User: The target is a nucleic acid-binding protein from Desulfobulbaceae.

Target sequence: MQLLFTCPVRQESFFSEDFQVTDNHGIALDEHGHKYLDARVRLTSPCPLCGEHHAYHAAELSCPFTAQTTPATN

Starting nanobody, numbered sequentially along the chain: QVQLQESGGGLVQPGGSLRLSCAASGDTSYIFAVGWYRQAPGHQRELVAVKALYGGTHYTESVKGRFTISRDNARKMVYLQMNSLKPEDTAVYYCNAQDALALLYMSEDYLYWGQGTQVTVSS

The two are predicted to dock like this:
């Protein structure tokens, strides 16, 4: 599964499957009634744009699928 | 749980504009990201735009500055405004919604797709 990350140094996005979900507290409720994953996500390889390792809140990420992930495969 | 329905596709001349709409129904309380994908003849499906609820917006390079994704949470609508259309934008466009459980379980079973709407850019 790839996620879309934004490099905070370069302000550009990149795809990666080299990450780890940490501090996973499961699904929480925000102030607007939306459910989100209360967890951290950190890169397990250097950011391809700046070379540093970044960490993110899971709720700020998305799972952009490639062409190999289609509704027809189900 | 969540059903997505696209509309607004059609035939348009190069340089023209279209606005795609995506209506969501069902329990959208878990949806944390929405997006648009497209599949052109002879190509694999590719990401066009994605917008996370608490994160940023991303566009594939070929549409930056021409396309704008937006969402209306109150009406459960997602939009793609497409300006300065080119023949290479011809494709079936799919709306996508991402459930927070997709990341929790690392499972594509929590990703929802529309049936697609055809966009044809031809002179």
């Amino acid at each position: 599964m790839q996620l879309l990350f934004t490099c905070p140094v370069r302000q550009e996005s990149f795809f990666s499957e080299d990450f780890q979900v940490t501090d996973n507290h499961g699904i929480a409720l925000d102030e607007h009634g939306h459910k989100y994953l209360d967890a951290r996500v950190r890169l397990t390889s250097p950011c391809p744009l700046c070379g540093e390792h970044h960490a993110y809140h899971a709720a700020e990420l998305s799972c952009p699928f490639t062409a190999q992930t289609t509704p027809a495969t189900n | 749980q969540v059903q997505l329905q696209e509309s607004g596709g059609g035939l348009v001349q190069p340089g023209g504009s279209l606005r795609l709409s995506c209506a969501a129904s069902g329990d959208t309380s878990y949806i944390f990201a929405v997006g648009w994908y497209r599949q052109a003849p002879g190509h694999q499906r590719e990401l066009v735009a994605v917008k996370a609820l608490y994160g940023g917006t991303h566009y594939t390079e070929s549409v930056k500055g021409r396309f704008t994704i937006s969402r209306d949470n109150a009406r459960k609508m997602v939009y793609l405004q497409m300006n300065s259309l080119k023949p290479e934008d011809t494709a079936v466009y799919y709306c996508n919604a991402q459930d927070a459980l997709a990341l929790l379980y690392m499972s594509e079973d929590y990703l929802y797709w529309g049936q697609g709407t055809q966009v044809t850019v031809s002179s």

All structures and binding outcomes here are computed, and none has been tested experimentally.

If a candidate with p.Phe32Asn, p.Tyr54Arg and p.Leu111Tyr were built, would it bind better than the starting design?

Expert: Most likely yes, by a large predicted margin, so it becomes the baseline. In CDR1, Asn32 trades contact with target Ser62 for a hydrogen bond to the Leu61 backbone. In CDR2, Arg54 turns a hydrogen bond with target Asp30 into a salt bridge. In CDR3, Tyr111 keeps target Phe65, adds Pro64 and hydrogen-bonds to the Cys63 backbone. No single mutation can take the credit.

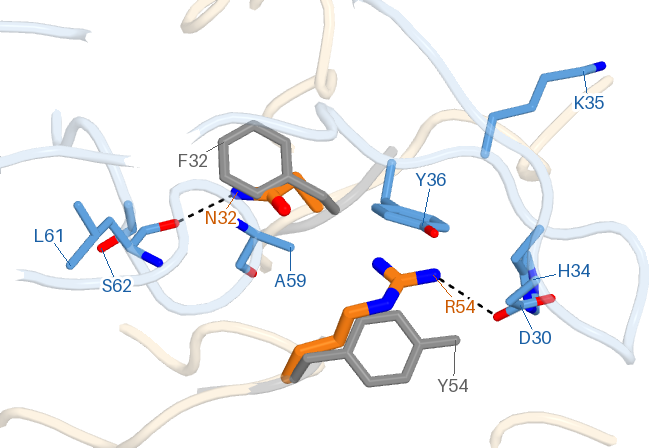
p.Tyr54Arg and p.Phe32Asn near target Asp30 and Leu61, with old side chains gray, new ones orange and target residues blue. These views use one predicted model apiece and draw its polar contacts as dashes; some don't hold up in repeat predictions, and the text doesn't count them.

User: Are p.Ala52Leu and p.Gly55Asn, in CDR2, tolerated without loss of affinity?

Expert: No, predicted affinity falls. Leu52 fills in against target Glu60, Leu61 and Ser62, which alanine only grazes, and Asn55 hydrogen-bonds to the target's Glu60 backbone. Contacts with target Lys35, Ala59 and Ile27 weaken elsewhere, so the added bulk may shift the fit.

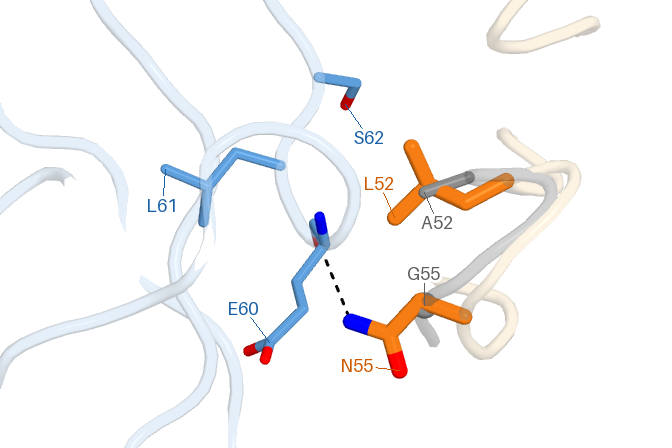
p.Ala52Leu and p.Gly55Asn beside target Glu60, Leu61 and Ser62.

User: What is the expected outcome of p.Ser29Pro, in CDR1?

Expert: Probably diminished binding. Proline keeps the backbone hydrogen bond with target Lys35 but lacks the hydroxyl for serine's second bond to it, which may explain the drop.

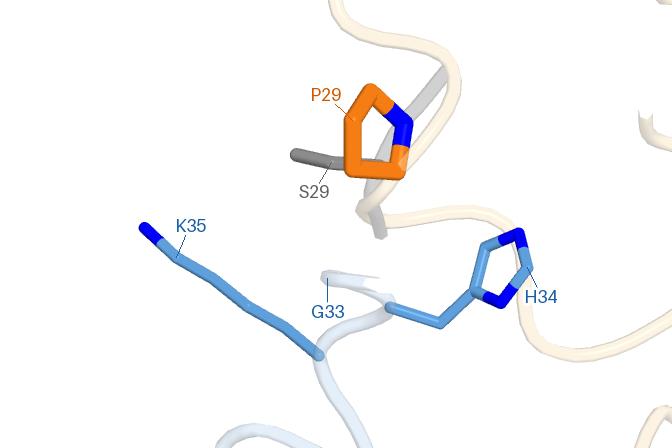
p.Ser29Pro near target His34 and Lys35.

User: Would a candidate with p.Tyr30Glu, p.Glu108Leu and p.Tyr111Arg beat the baseline?

Expert: Probably not; it is predicted to fall short. In CDR1, Glu30 keeps target Lys35 but loses the ring's contact with Ile27. Arg111 retains the bond to target Cys63 but leaves Pro64, while Leu108 adds target Met1. Removing the aromatic rings plausibly costs more than leucine returns.

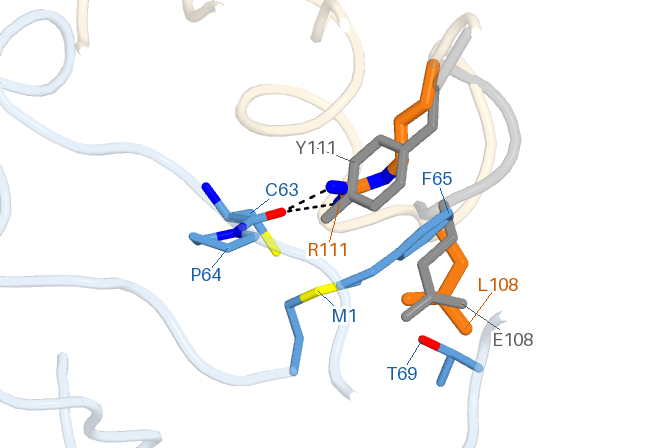
p.Tyr111Arg and p.Glu108Leu with target Met1, Cys63, Pro64 and Phe65.

User: Is p.Ala52Val tolerated?

Expert: Yes, and modeled affinity even improves, making this the baseline. Valine rests against target Glu60 and Leu61, which alanine hardly reaches. A compact hydrophobic group seems to suit this spot; the earlier leucine may be too large, or its partner Asn55 may be responsible.

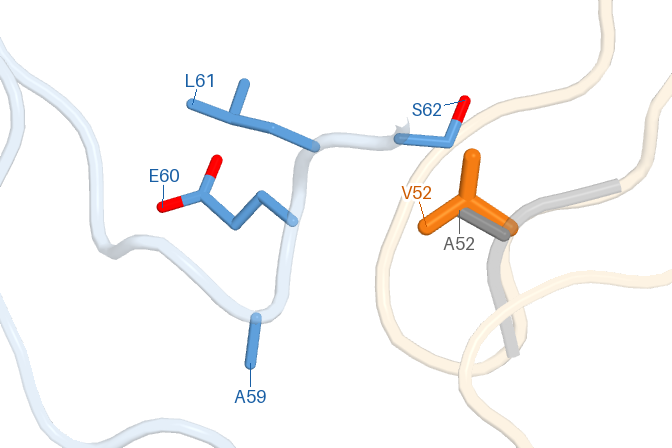
p.Ala52Val beside target Glu60 and Leu61.

User: What should I expect from p.Asn32Thr, p.Leu101Ile and p.Ser107Asn?

Expert: Weaker predicted binding. Thr32 loses the hydrogen bond to the target's Leu61 backbone, perhaps through shorter reach. In CDR3, Ile101 only skims target Ile27, where leucine sits closely, and Asn107 gives up a marginal contact with target Met1.

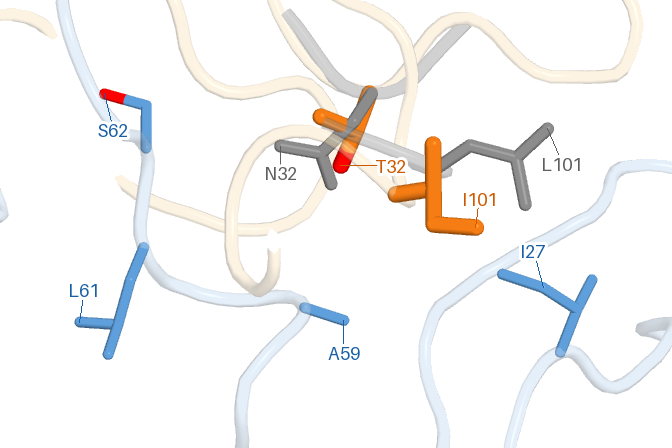
p.Asn32Thr and p.Leu101Ile with target Ile27, Ala59 and Leu61.

User: If p.Gln98Glu were built into CDR3, would it outdo the baseline?

Expert: Most likely yes, by the predictions, and it is carried forward. Glu98 keeps glutamine's contacts with target Ser62 and Cys63 and adds a hydrogen bond to Ser62. Its carboxylate is probably the better acceptor for that hydroxyl.

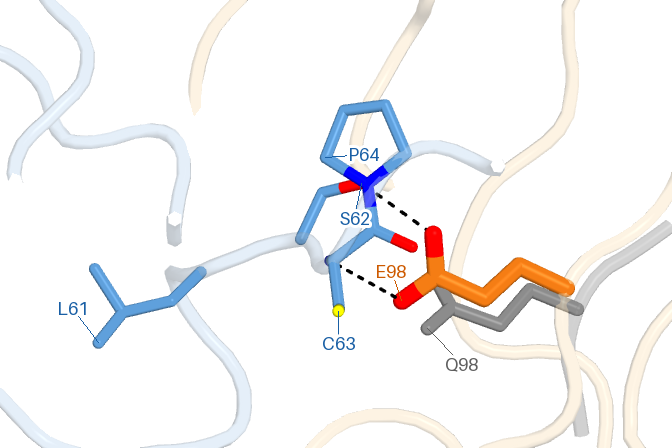
p.Gln98Glu beside target Ser62 and Cys63.

User: Does affinity survive p.Glu98Gln with p.Ala100Val?

Expert: No, some predicted affinity is lost. Val100 extends alanine's contact with target Tyr36 to Ile27 and Leu37, but Gln98 surrenders the hydrogen bond to target Ser62. The extra hydrophobic contact apparently does not compensate.

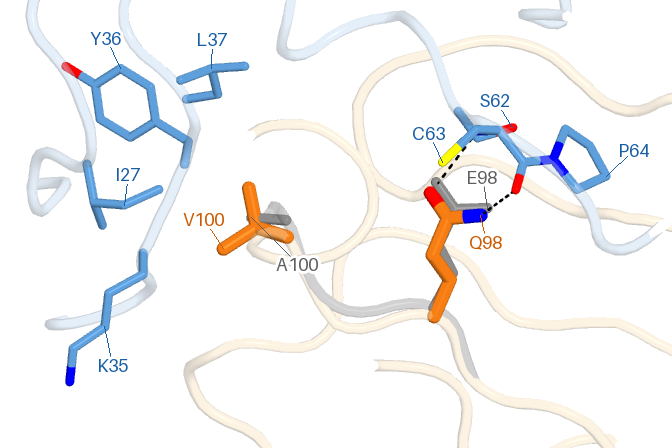
p.Glu98Gln and p.Ala100Val with target Ile27, Tyr36, Leu37 and Ser62.

User: What is the expected outcome of p.Tyr111Phe?

Expert: Binding is expected to diminish. The ring lies against target Cys63, Pro64 and Phe65, but the hydrogen bond to the Cys63 backbone disappears, suggesting that tyrosine's hydroxyl matters.

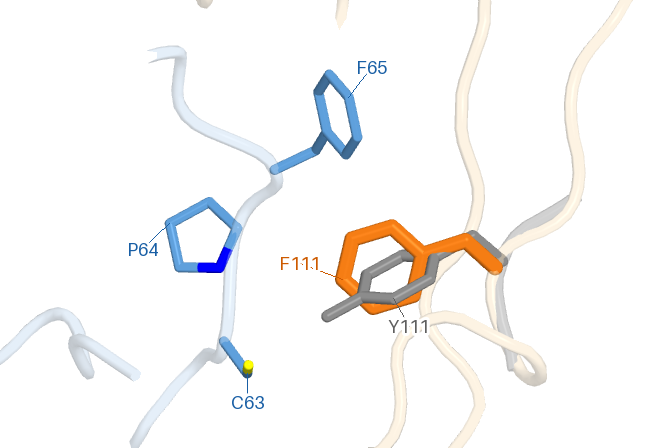
p.Tyr111Phe with target Cys63, Pro64 and Phe65.

User: Would a p.Tyr111Lys candidate beat the baseline?

Expert: Probably not; its modeled binding is weaker. Lysine preserves the bond to the target's Cys63 backbone but loses Phe65. Together with phenylalanine's result, this suggests the position needs both a ring and a hydrogen-bond donor.

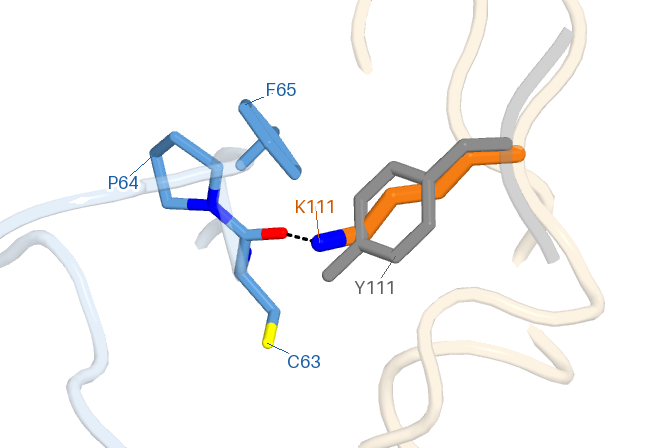
p.Tyr111Lys with target Cys63, Pro64 and Phe65.

User: Are p.Tyr30Phe and p.Tyr111Phe tolerated together?

Expert: No, computed affinity drops. Phe30 meets target Ile27 and Lys35 as tyrosine does, whereas Phe111 again lacks the bond to target Cys63, making it the likelier cause.

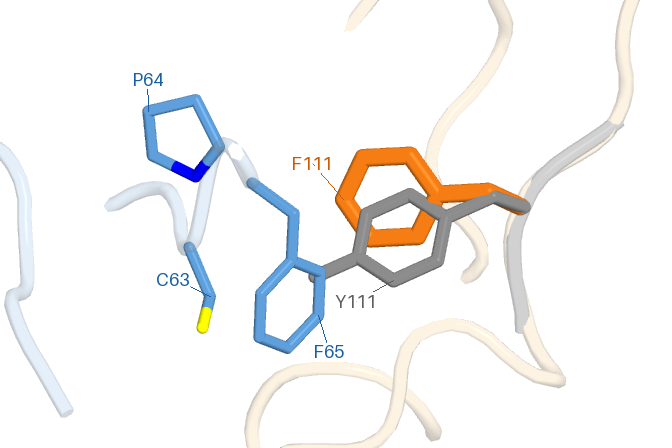
p.Tyr111Phe beside target Cys63, Pro64 and Phe65.

User: What is expected of p.Tyr30Phe, p.Val52Gly and p.Leu104Tyr?

Expert: Reduced binding is predicted. Phe30 keeps its partners, and Tyr104 in CDR3 meets target Leu37 as leucine does. Gly52, however, abandons target Glu60, Leu61 and Ser62, and binder Glu98 loses its bond to that serine. Removing valine's side chain is a plausible cause.

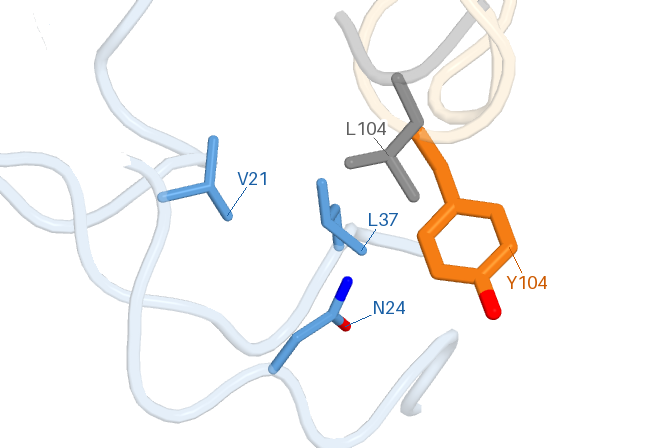
p.Leu104Tyr near target Val21, Asn24 and Leu37.

User: Would p.Tyr30Trp with p.Met106Thr bind better than the baseline?

Expert: Most likely yes, as modeled, and both join the baseline. Trp30 offers a broader ring to the same target residues, Ile27 and Lys35, while Thr106 in CDR3 largely withdraws from target Met1. The contacts do not clearly explain the gain, and neither mutation is tested alone.

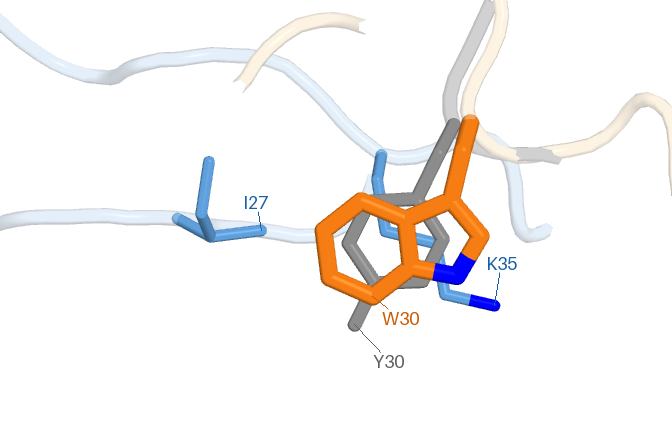
p.Tyr30Trp with target Ile27 and Lys35.

User: Can the binder take p.Gly55Thr, p.Leu103Gly and p.Leu104Met without losing affinity?

Expert: No, the predicted loss is large. Gly103 removes the CDR3 side chain nestled against target Leu37, Leu61 and Ser62. Met104 retains target Leu37, and Thr55 adds a bond to the target's Glu60 backbone. Uncovering the hydrophobic patch probably dominates, though the mutations are not separated.

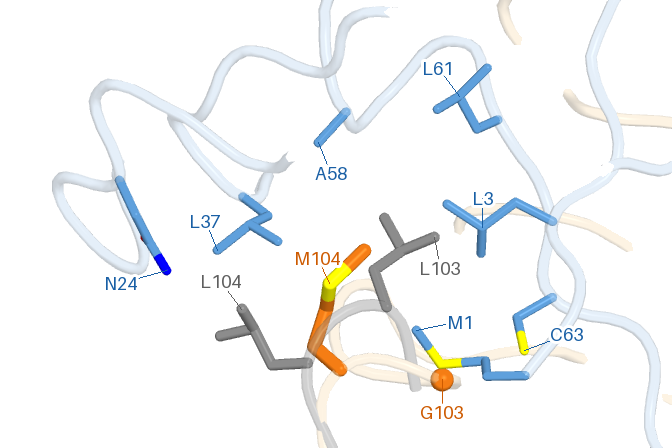
p.Leu103Gly and p.Leu104Met near target Leu3, Leu37 and Leu61.

User: What is the expected outcome of p.Glu108Asp?

Expert: Probably unchanged binding, so the baseline keeps glutamate. Either acid at this CDR3 position only brushes target Phe65, so shortening it seems to matter little.

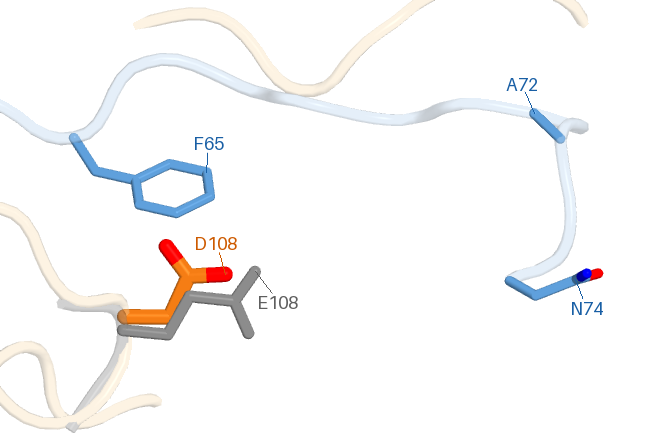
p.Glu108Asp near target Phe65, Ala72 and Asn74.

User: Would a candidate with p.Tyr105Phe, p.Asp109Glu and p.Tyr111Asp beat the baseline?

Expert: Probably not; its predicted binding is weaker. CDR3 positions 105 and 109 have little or no target contact either way. Asp111 loses the bond to target Cys63 and nearly all contact with Pro64 and Phe65, a nonpolar surface that likely suits a short acid poorly.

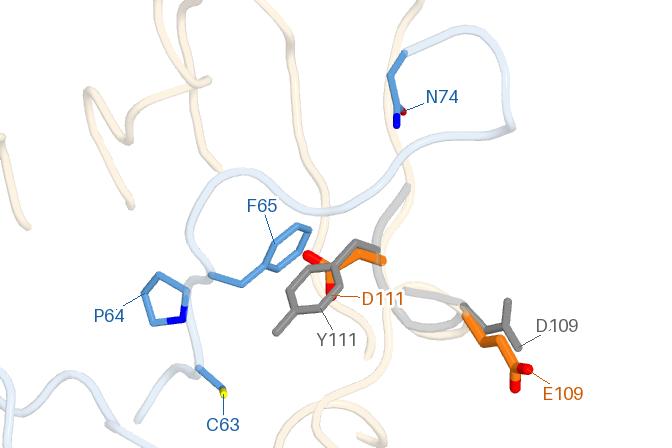
p.Tyr111Asp and p.Asp109Glu with target Cys63, Pro64 and Phe65.

User: Which design is best overall?

Expert: The one carrying p.Tyr30Trp, p.Phe32Asn, p.Ala52Val, p.Tyr54Arg, p.Gln98Glu, p.Met106Thr and p.Leu111Tyr. It is predicted to bind far better than the start, with a confidently modeled interface.

Its sequence: QVQLQESGGGLVQPGGSLRLSCAASGDTSWINAVGWYRQAPGHQRELVAVKVLRGGTHYTESVKGRFTISRDNARKMVYLQMNSLKPEDTAVYYCNAEDALALLYTSEDYYYWGQGTQVTVSS

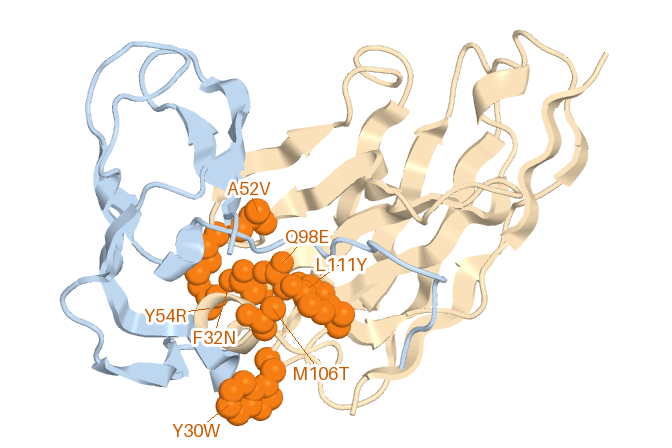
The final complex, with the target pale blue, the binder pale orange and side chains that differ from the start as orange spheres.

User: What does this target want from a binder?

Expert: The predictions favor close packing combined with hydrogen bonds along target Glu60 to Phe65. The clearest evidence is for a compact hydrophobic residue at binder position 52, glutamate at 98 facing target Ser62, and tyrosine at 111, supplying a ring for target Phe65 and a donor for the Cys63 backbone.

Combined mutations also support, less directly, a large aromatic at 30 against target Ile27 and Lys35, asparagine at 32 for the target's Leu61 backbone, arginine at 54 opposite target Asp30, and leucine at 103 against target Leu37 and Leu61.

The predictions disfavor proline at binder position 29, replacing Tyr111, and candidates with glycine at 52 or 103. Extra contacts seem to help little when existing hydrogen bonds are lost along the way.